# Minibinder design against a glucosaminidase domain-containing protein

The target was a glucosaminidase domain-containing protein from Sphingobacteriaceae, possibly a single domain of it. The site spanned several helices and adjoining loops, mixing hydrophobic side chains with serines, lysines and glutamates.

Target sequence: MKKYAYHLLVLSLGYGIGFAYNAKGLFSVKEQKEKQQENSPDEFSEEALVALMRELKIKYPDVALSQARLETGNFTSAIFKENNNLFGMKMAELRPSSAIGINRGHASYSNWKESVVDYALFQSFIISRLKTVSKAAYRQHIQKYYSETSDYLVRIDRVGVNGNDAIFKPKM

Starting minibinder, 69 residues: DKEAYKESVEIQLQVLKYKAPFMSLEELQLSAAQLLMVAQMSGDKEFIEEVGKALEKLVEEKEKEEKEQ

Computed backbone of the complex, before any changes:
């Protein structure tokens, strides 16, 4: 009990700093919306998604891509098309977020790249809470907390890729 | 965990680098200072120095952009 309280306190202090960051308009809804409309993103592709994940140093991009495929029904869902939401995320309450609003009960973003930014912030939050930073520990966390169903890992593995897939290799 | 904390800060640093073109200088300076404070909580002097250098470079690049306007 006390060790969980200390963990929450440390995360709260870290997210208190990140909250001030968010509160100062770093991710203000109006400002982000206006700036992002001026700089239209590239058209969506899995290759572009993987490239951005690499740029942001998102860990376990095979897991993240598998989640994106599952959560969007291979990029056909209303949540993807209307919200630019690749990962099925809800509006964050305890961490910085790039979301600009809520639609259909899920976070909404100015473009698909902003949902990848929000995933990076989500992942950074989770990693700070792990006892051991590993793919196995991360997968256990998302199984327990990310989905309403007990078979989430089975579902993402069914549609997913592994880290050696050619899509994760640079085209240079 | 000290290593978990550092990896989290590293991702946040990349996010800040990505978002910097969409931020004012004041917003970037505040965010950089806040992230450095978080990095200092790791107690790892080499890591803190590395993060500090990256943030200083990012702010300096932004300062140049703002002067050109």
């Amino acid at each position: 009990m006390k060790k969980y309280a200390y963990h929450l306190l440390v995360l709260s202090l870290g997210y208190g700093i990140g909250f001030a960051y968010n509160a100062k308009g770093l991710f203000s809804v109006k400002e982000q919306k206006e700036k992002q409309q001026e700089n239209s993103p590239d058209e969506f592709s899995e290759e572009a998604l993987v490239a951005l994940m690499r740029e942001l140093k998102i860990k376990y991009p095979d897991v993240a891509l598998s989640q994106a495929r599952l959560e969007t029904g291979n990029f056909t869902s209303a949540i993807f098309k209307e919200n630019n939401n690749l990962f099925g995320m809800k509006m964050a309450e305890l961490r910085p977020s790039s979301a600009i609003g809520i639609n259909r009960g899920h976070a909404s973003y100015s473009n698909w790249k902003e949902s990848v930014v929000d995933y990076a912030l989500f992942q950074s939050f989770i990693i700070s809470r792990l006892k051991t930073v590993s793919k196995a520990a991360y997968r256990q966390h998302i199984q327990k907390y990310y989905s309403e169903t007990s078979d989430y890992l089975v579902r993402i593995d069914r549609v997913g890729v592994n880290g050696n897939d050619a899509i994760f290799k640079p085209k240079m | 965990d000290k290593e978990a904390y550092k990896e989290s800060v590293e991702i946040q640093l990349q996010v800040l680098k990505y978002k910097a073109p969409f931020m004012s200088l004041e917003e970037l300076q505040l965010s950089a200072a806040q992230l450095l404070m978080v990095a200092q909580m790791s107690g790892d002097k080499e890591f803190i120095e590395e993060v500090g250098k990256a943030l200083e470079k990012l702010v300096e690049e932004k300062e140049k952009e703002e002067k050109e306007q």

All structures and binding outcomes here were computed, and none came from an assay. In each round, a script made replacements in the best design so far, and the variant was compared with that design.

## Round 1: S31→I

With S31→I, predicted binding held steady. On binder helix 2, serine had grazed target Y21 and L26, whereas isoleucine rested against Y21. The pose shifted, and binder K19 lost its hydrogen bond to target Q32, possibly offsetting the added packing. The replacement was not kept.

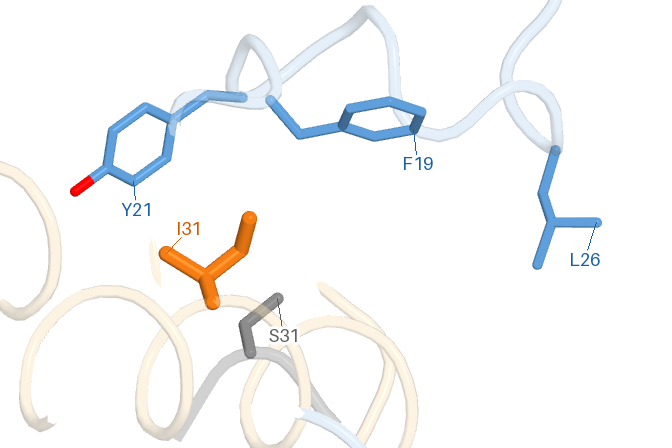
S31→I near target F19, Y21 and L26, with the old side chain gray, the new one orange and target residues blue. Each close-up shows one of several predicted models, with close polar atoms joined by dashes; some don't hold up in repeat predictions, and the text doesn't count them.

## Round 2: V38→E

Consider V38→E, which improved predicted binding and was carried forward. Valine on helix 2 had lain against target I17, while glutamate found no lasting partner. Binder A4 gained contact with target S128, and binder K19 lost its hydrogen bond to target Q32. Glutamate suits solvent exposure, but the contacts did not clearly explain the gain.

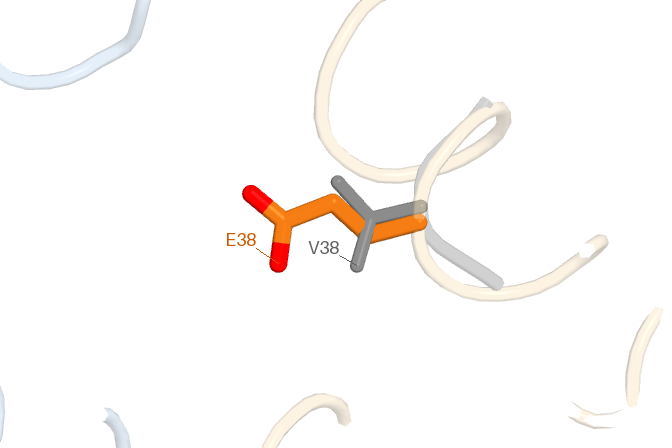
V38→E, with the old binder laid onto the new pose and no target residue close enough to draw.

## Round 3: S31→G

The computed read on S31→G was probably no real difference in affinity. Serine now had no stable target contact, and glycine only brushed target L26, suggesting that this side chain contributed little. Serine stayed.

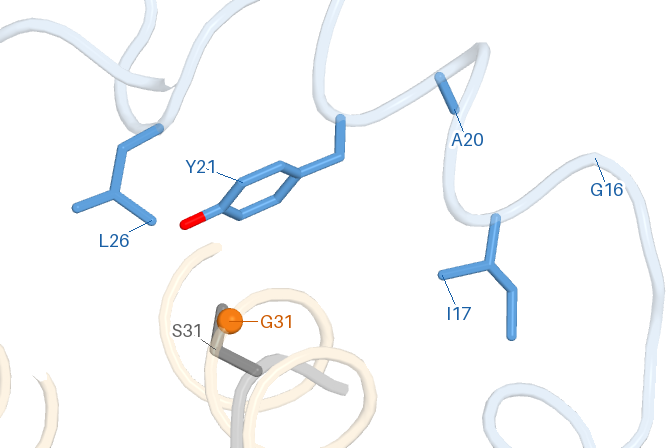
S31→G near target I17, A20, Y21 and L26.

## Round 4: Q14→E/V15→I

For Q14→E/V15→I, the predicted binding verdict was strongly unfavorable. On helix 1, glutamate kept glutamine's contacts with target L56 and K57 and added a salt bridge to K57. Isoleucine reached target A120 as well as valine's partner, L121, while binder K19 lost packing against target E114.

These contacts did not account for so large a loss. A charge beside leucine or extra bulk at position 15 may have been costly, but neither was tested alone. Both were dropped.

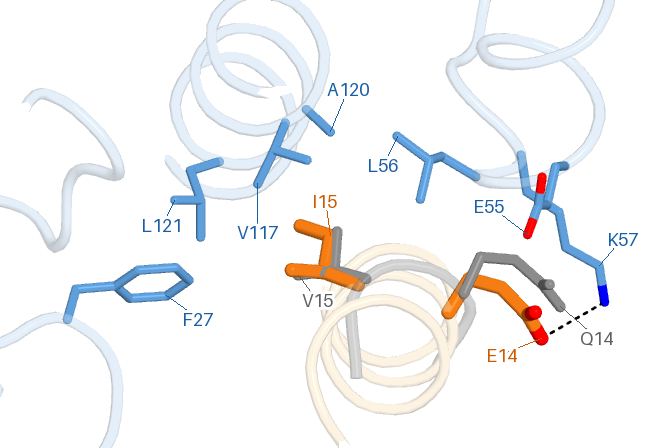
Q14→E/V15→I near target L56, K57, A120 and L121.

## Round 5: Q12→Y/K19→R

All told, the Q12→Y/K19→R variant was predicted to bind more weakly. On helix 1, Q12 had skimmed target S124, whereas tyrosine leaned on target L121. Arginine preserved lysine's salt bridge to target E114 and contact with V117, but traded packing on E114 for target F27 and Q32. The larger side chains may have forced the accompanying shift in pose. Neither was kept.

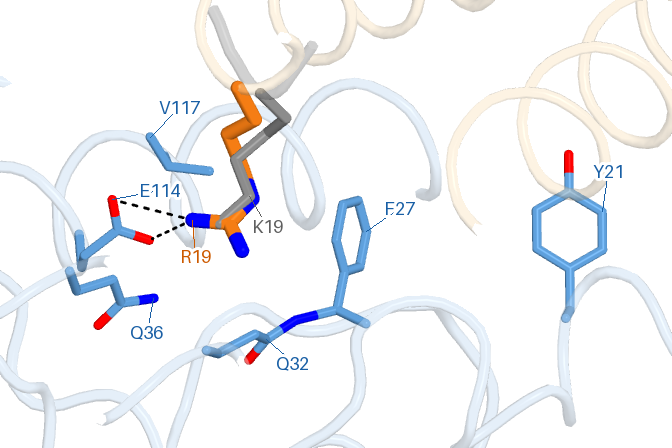
K19→R near target F27, Q32, E114 and V117.

## Round 6: L16→Y/E27→R

With L16→Y/E27→R, modelled binding stayed level. Neither original residue had a persistent target contact. Tyrosine on helix 1 met target F27, and arginine on helix 2 grazed target L26 and S28. As the pose moved, a backbone hydrogen bond from binder F22 to target K35 gave way to one from binder S24 to target E31, perhaps an even trade. The pair was set aside.

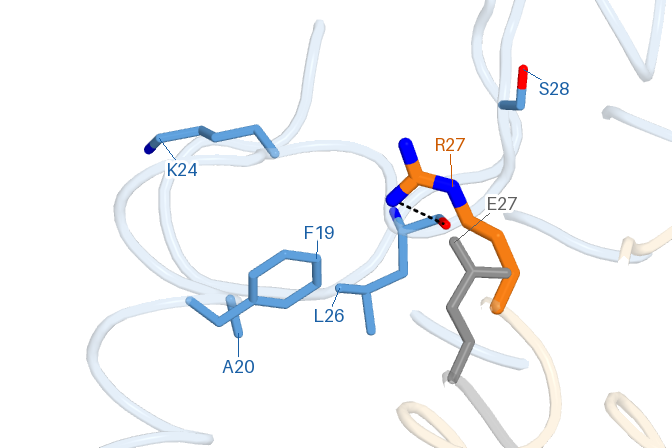
E27→R near target K24, L26 and S28.

## Round 7: L16→M/F22→L

Consider L16→M/F22→L, which left predicted binding about the same. Binder position 16 remained without a steady partner. Leucine at 22 lost phenylalanine's packing against target K35 and N39 but kept the backbone hydrogen bond to K35, suggesting that the ring was dispensable. Neither replacement was retained.

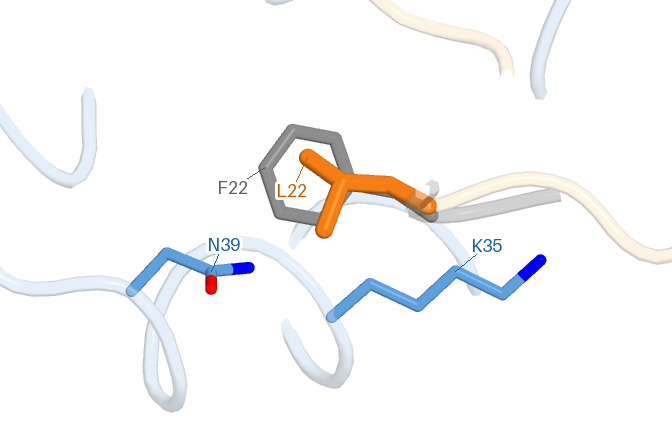
F22→L near target K35 and N39.

## Round 8: Y18→K

The read on Y18→K was probably a large loss in predicted affinity. Tyrosine on helix 1 had nestled against target L52, L56 and V117, and the lysine variant could not be placed reliably. A flexible, charged side chain was presumably a poor substitute for a ring on this hydrophobic patch. Tyrosine stayed.

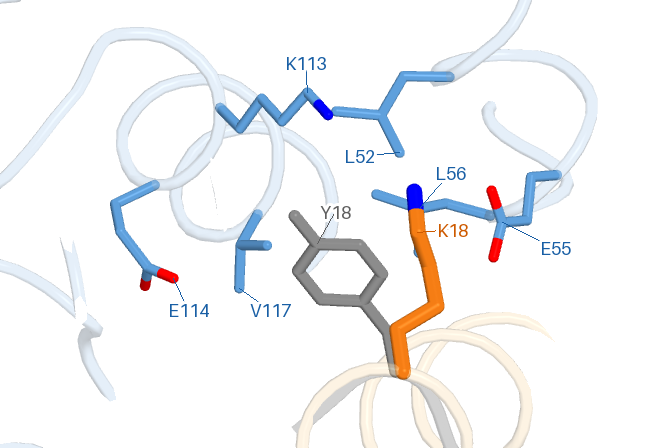
Y18→K laid onto the earlier design's pose, near target L52, L56, K113 and V117.

## Round 9: K19→Q/S31→Y

For K19→Q/S31→Y, the computed binding verdict was neutral. Glutamine swapped lysine's salt bridge to target E114 for a hydrogen bond and still touched target V117. Unlike serine, tyrosine reached target L26, F27 and P96, but binder F22 lost its hydrogen bond to target K35. Gains and losses may have cancelled, and the pair was not adopted.

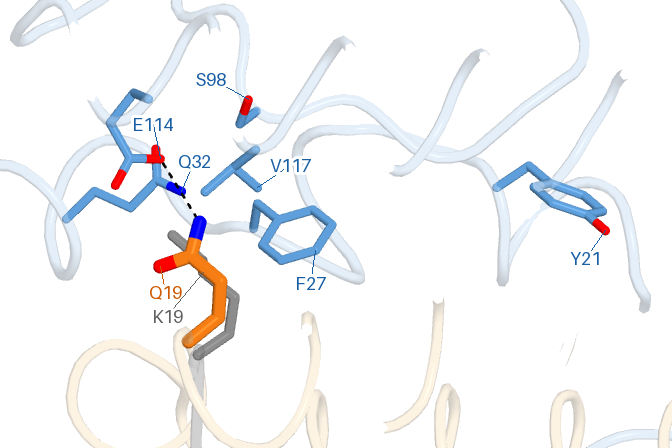
K19→Q near target F27, Q32, E114 and V117.

## Round 10: E27→Y

All told, the E27→Y variant was expected to bind no differently. Tyrosine settled against target E31, where glutamate had made no regular contact. This extra packing from helix 2 apparently counted for little, and glutamate remained.

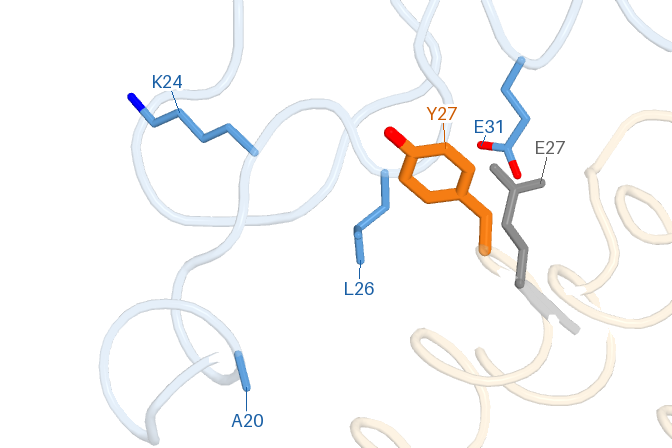
E27→Y near target K24, L26 and E31.

## Round 11: I11→K/Q14→K

With I11→K/Q14→K, predicted binding weakened sharply. On helix 1, I11 had sat against target A120 and S124, and Q14 against target L56 and K57. The variant had no dependable pose and was discarded. Lost hydrophobic packing or repulsion from target K57 could have been responsible, but the two replacements were not separated.

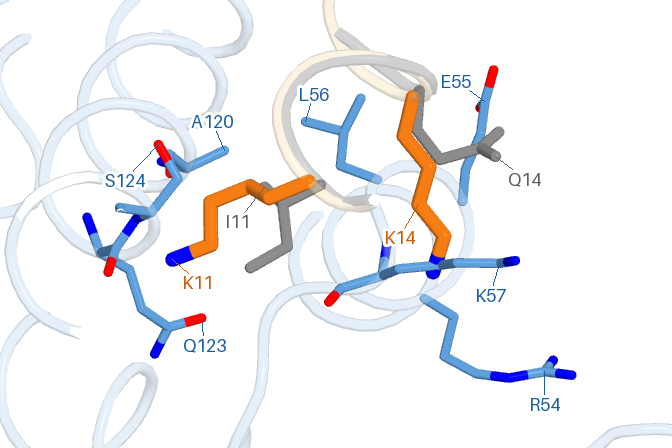
I11→K/Q14→K laid onto the earlier design's pose, near target L56, K57, A120 and S124.

## Round 12: E7→A/L30→R

Consider E7→A/L30→R, which made little difference to modelled binding. Alanine on helix 1 gave up a salt bridge to target K59 and packing against V133. Arginine on helix 2 lost leucine's faint contact with target Y15. New contacts from binder K53 and L55 to target Y4 and L8, respectively, may have compensated. The pair was not kept.

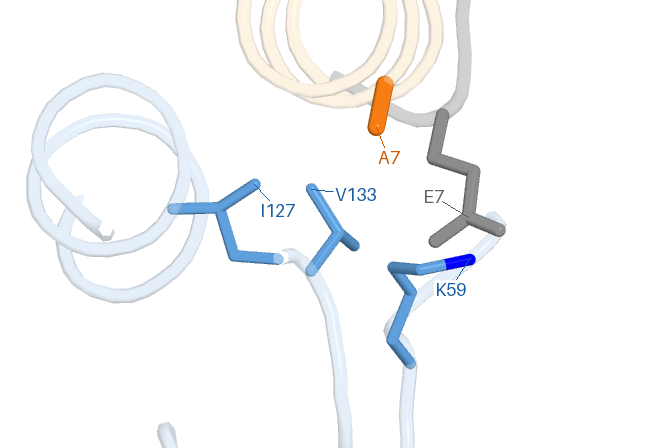
E7→A near target K59, I127 and V133.

## Round 13: I11→F/M37→F

The computed read on I11→F/M37→F was probably a steep loss in affinity. No trustworthy pose emerged, and the variant was dropped. Binder I11 had fitted against target A120 and S124, while M37 on helix 2 had no stable partner. Crowding by a ring at position 11 was therefore a plausible cause, though position 37 could not be excluded.

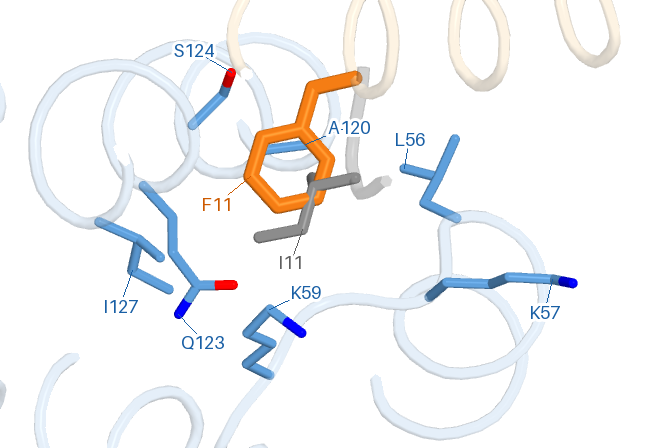
I11→F near target K57, A120, Q123 and S124.

## Round 14: E10→I/F22→Q

For E10→I/F22→Q, the predicted binding verdict was favorable, and both helix 1 replacements joined the best design so far. Isoleucine lightly touched target K57, where glutamate had made no steady contact. Glutamine retained the packing and backbone hydrogen bond with target K35 but lost target N39. These small changes neither explained the gain nor showed which replacement supplied it.

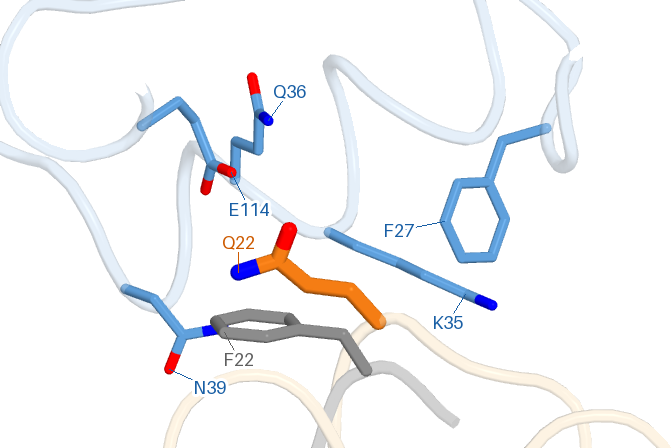
F22→Q near target K35, Q36 and N39.

## Round 15: Y18→F

All told, the Y18→F variant was predicted to bind about as strongly. Phenylalanine kept the contacts with target L52, L56 and V117 and added K113, although the pose shifted and binder Q22 lost its hydrogen bond to target K35. Set beside the lysine result, this suggested that the ring mattered more than its hydroxyl. Tyrosine was retained.

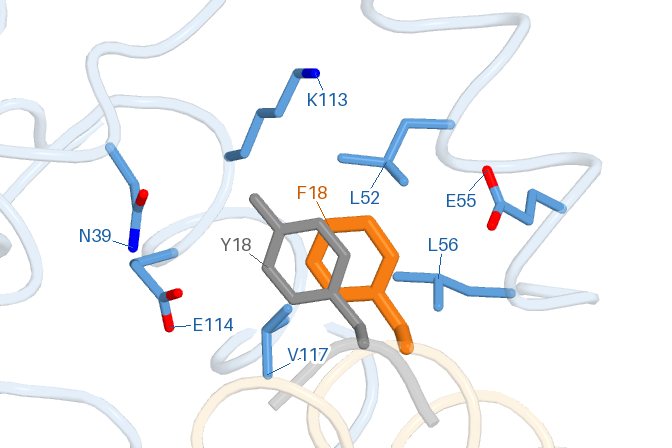
Y18→F near target L52, L56, K113 and V117.

## Round 16: V15→S/E27→I

With V15→S/E27→I, computed binding weakened. Serine still met target L121, but offered a polar hydroxyl in place of valine's hydrophobic surface. Binder E27 had by now rested on target L26 and F27, whereas isoleucine only skimmed target E31. Earlier variants at 27 had been neutral, which pointed tentatively to position 15, although E27 had lacked those contacts then. Both replacements were dropped.

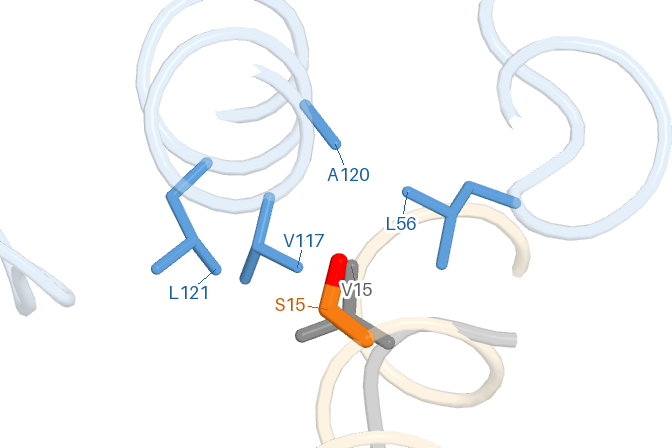
V15→S near target V117, A120 and L121.

## Round 17: Y5→I/Q14→A

Consider Y5→I/Q14→A, which strengthened predicted binding and was carried forward. Position 5 on helix 1 had no lasting target contact before or after. Alanine kept glutamine's contacts with target L56 and K57, while binder I10 and I11 gained packing against target K57, and I11 also reached target Q123. A small, helix-favoring residue may have let the helix sit closer, though its effect was not isolated.

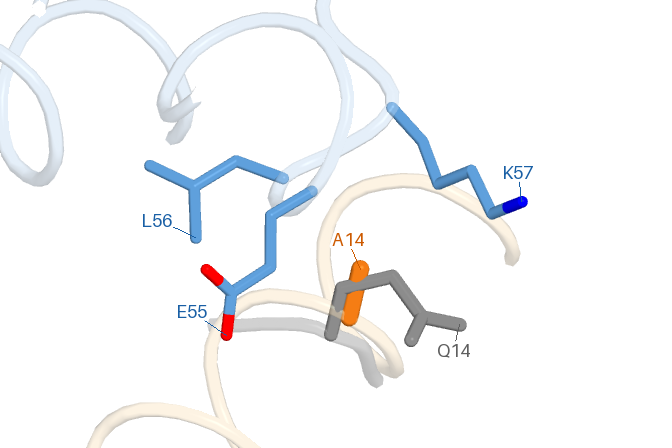
Q14→A near target E55, L56 and K57.

## The resulting design: Y5→I/E10→I/Q14→A/F22→Q/V38→E

The best design overall combined the replacements from rounds 2, 14 and 17. It had a confidently modelled interface and was predicted to bind far better than the start.

Final sequence: DKEAIKESVIIQLAVLKYKAPQMSLEELQLSAAQLLMEAQMSGDKEFIEEVGKALEKLVEEKEKEEKEQ

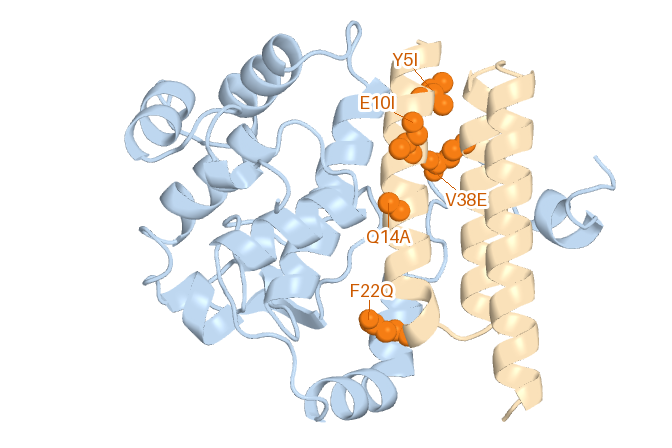
The final complex, with the target pale blue, the binder pale orange and side chains that differ from the start as orange spheres.

## What this target wants from a binder

The predictions favored an interface carried by binder helix 1. They supported an aromatic ring at 18 against target L52, L56 and V117. Paired replacements also pointed to isoleucine at 11 against target A120 and S124, valine at 15 against target L121, and a small, neutral residue at 14 beside target L56 and K57.

Around this core, binder I10 lay against target K57, binder S8 hydrogen-bonded to the backbone of target S124, and binder E7 and K19 formed salt bridges with target K59 and E114. Variants lacking either bridge held level. On helix 2, glutamate was preferred to valine at 38, while extra packing at 27 or 31 brought no predicted gain.

The predictions argued most directly against lysine at binder position 18. With less certainty about individual causes, they also disfavored lysine or phenylalanine at 11, either charge at 14, isoleucine or serine at 15, and tyrosine at 12 combined with arginine at 19.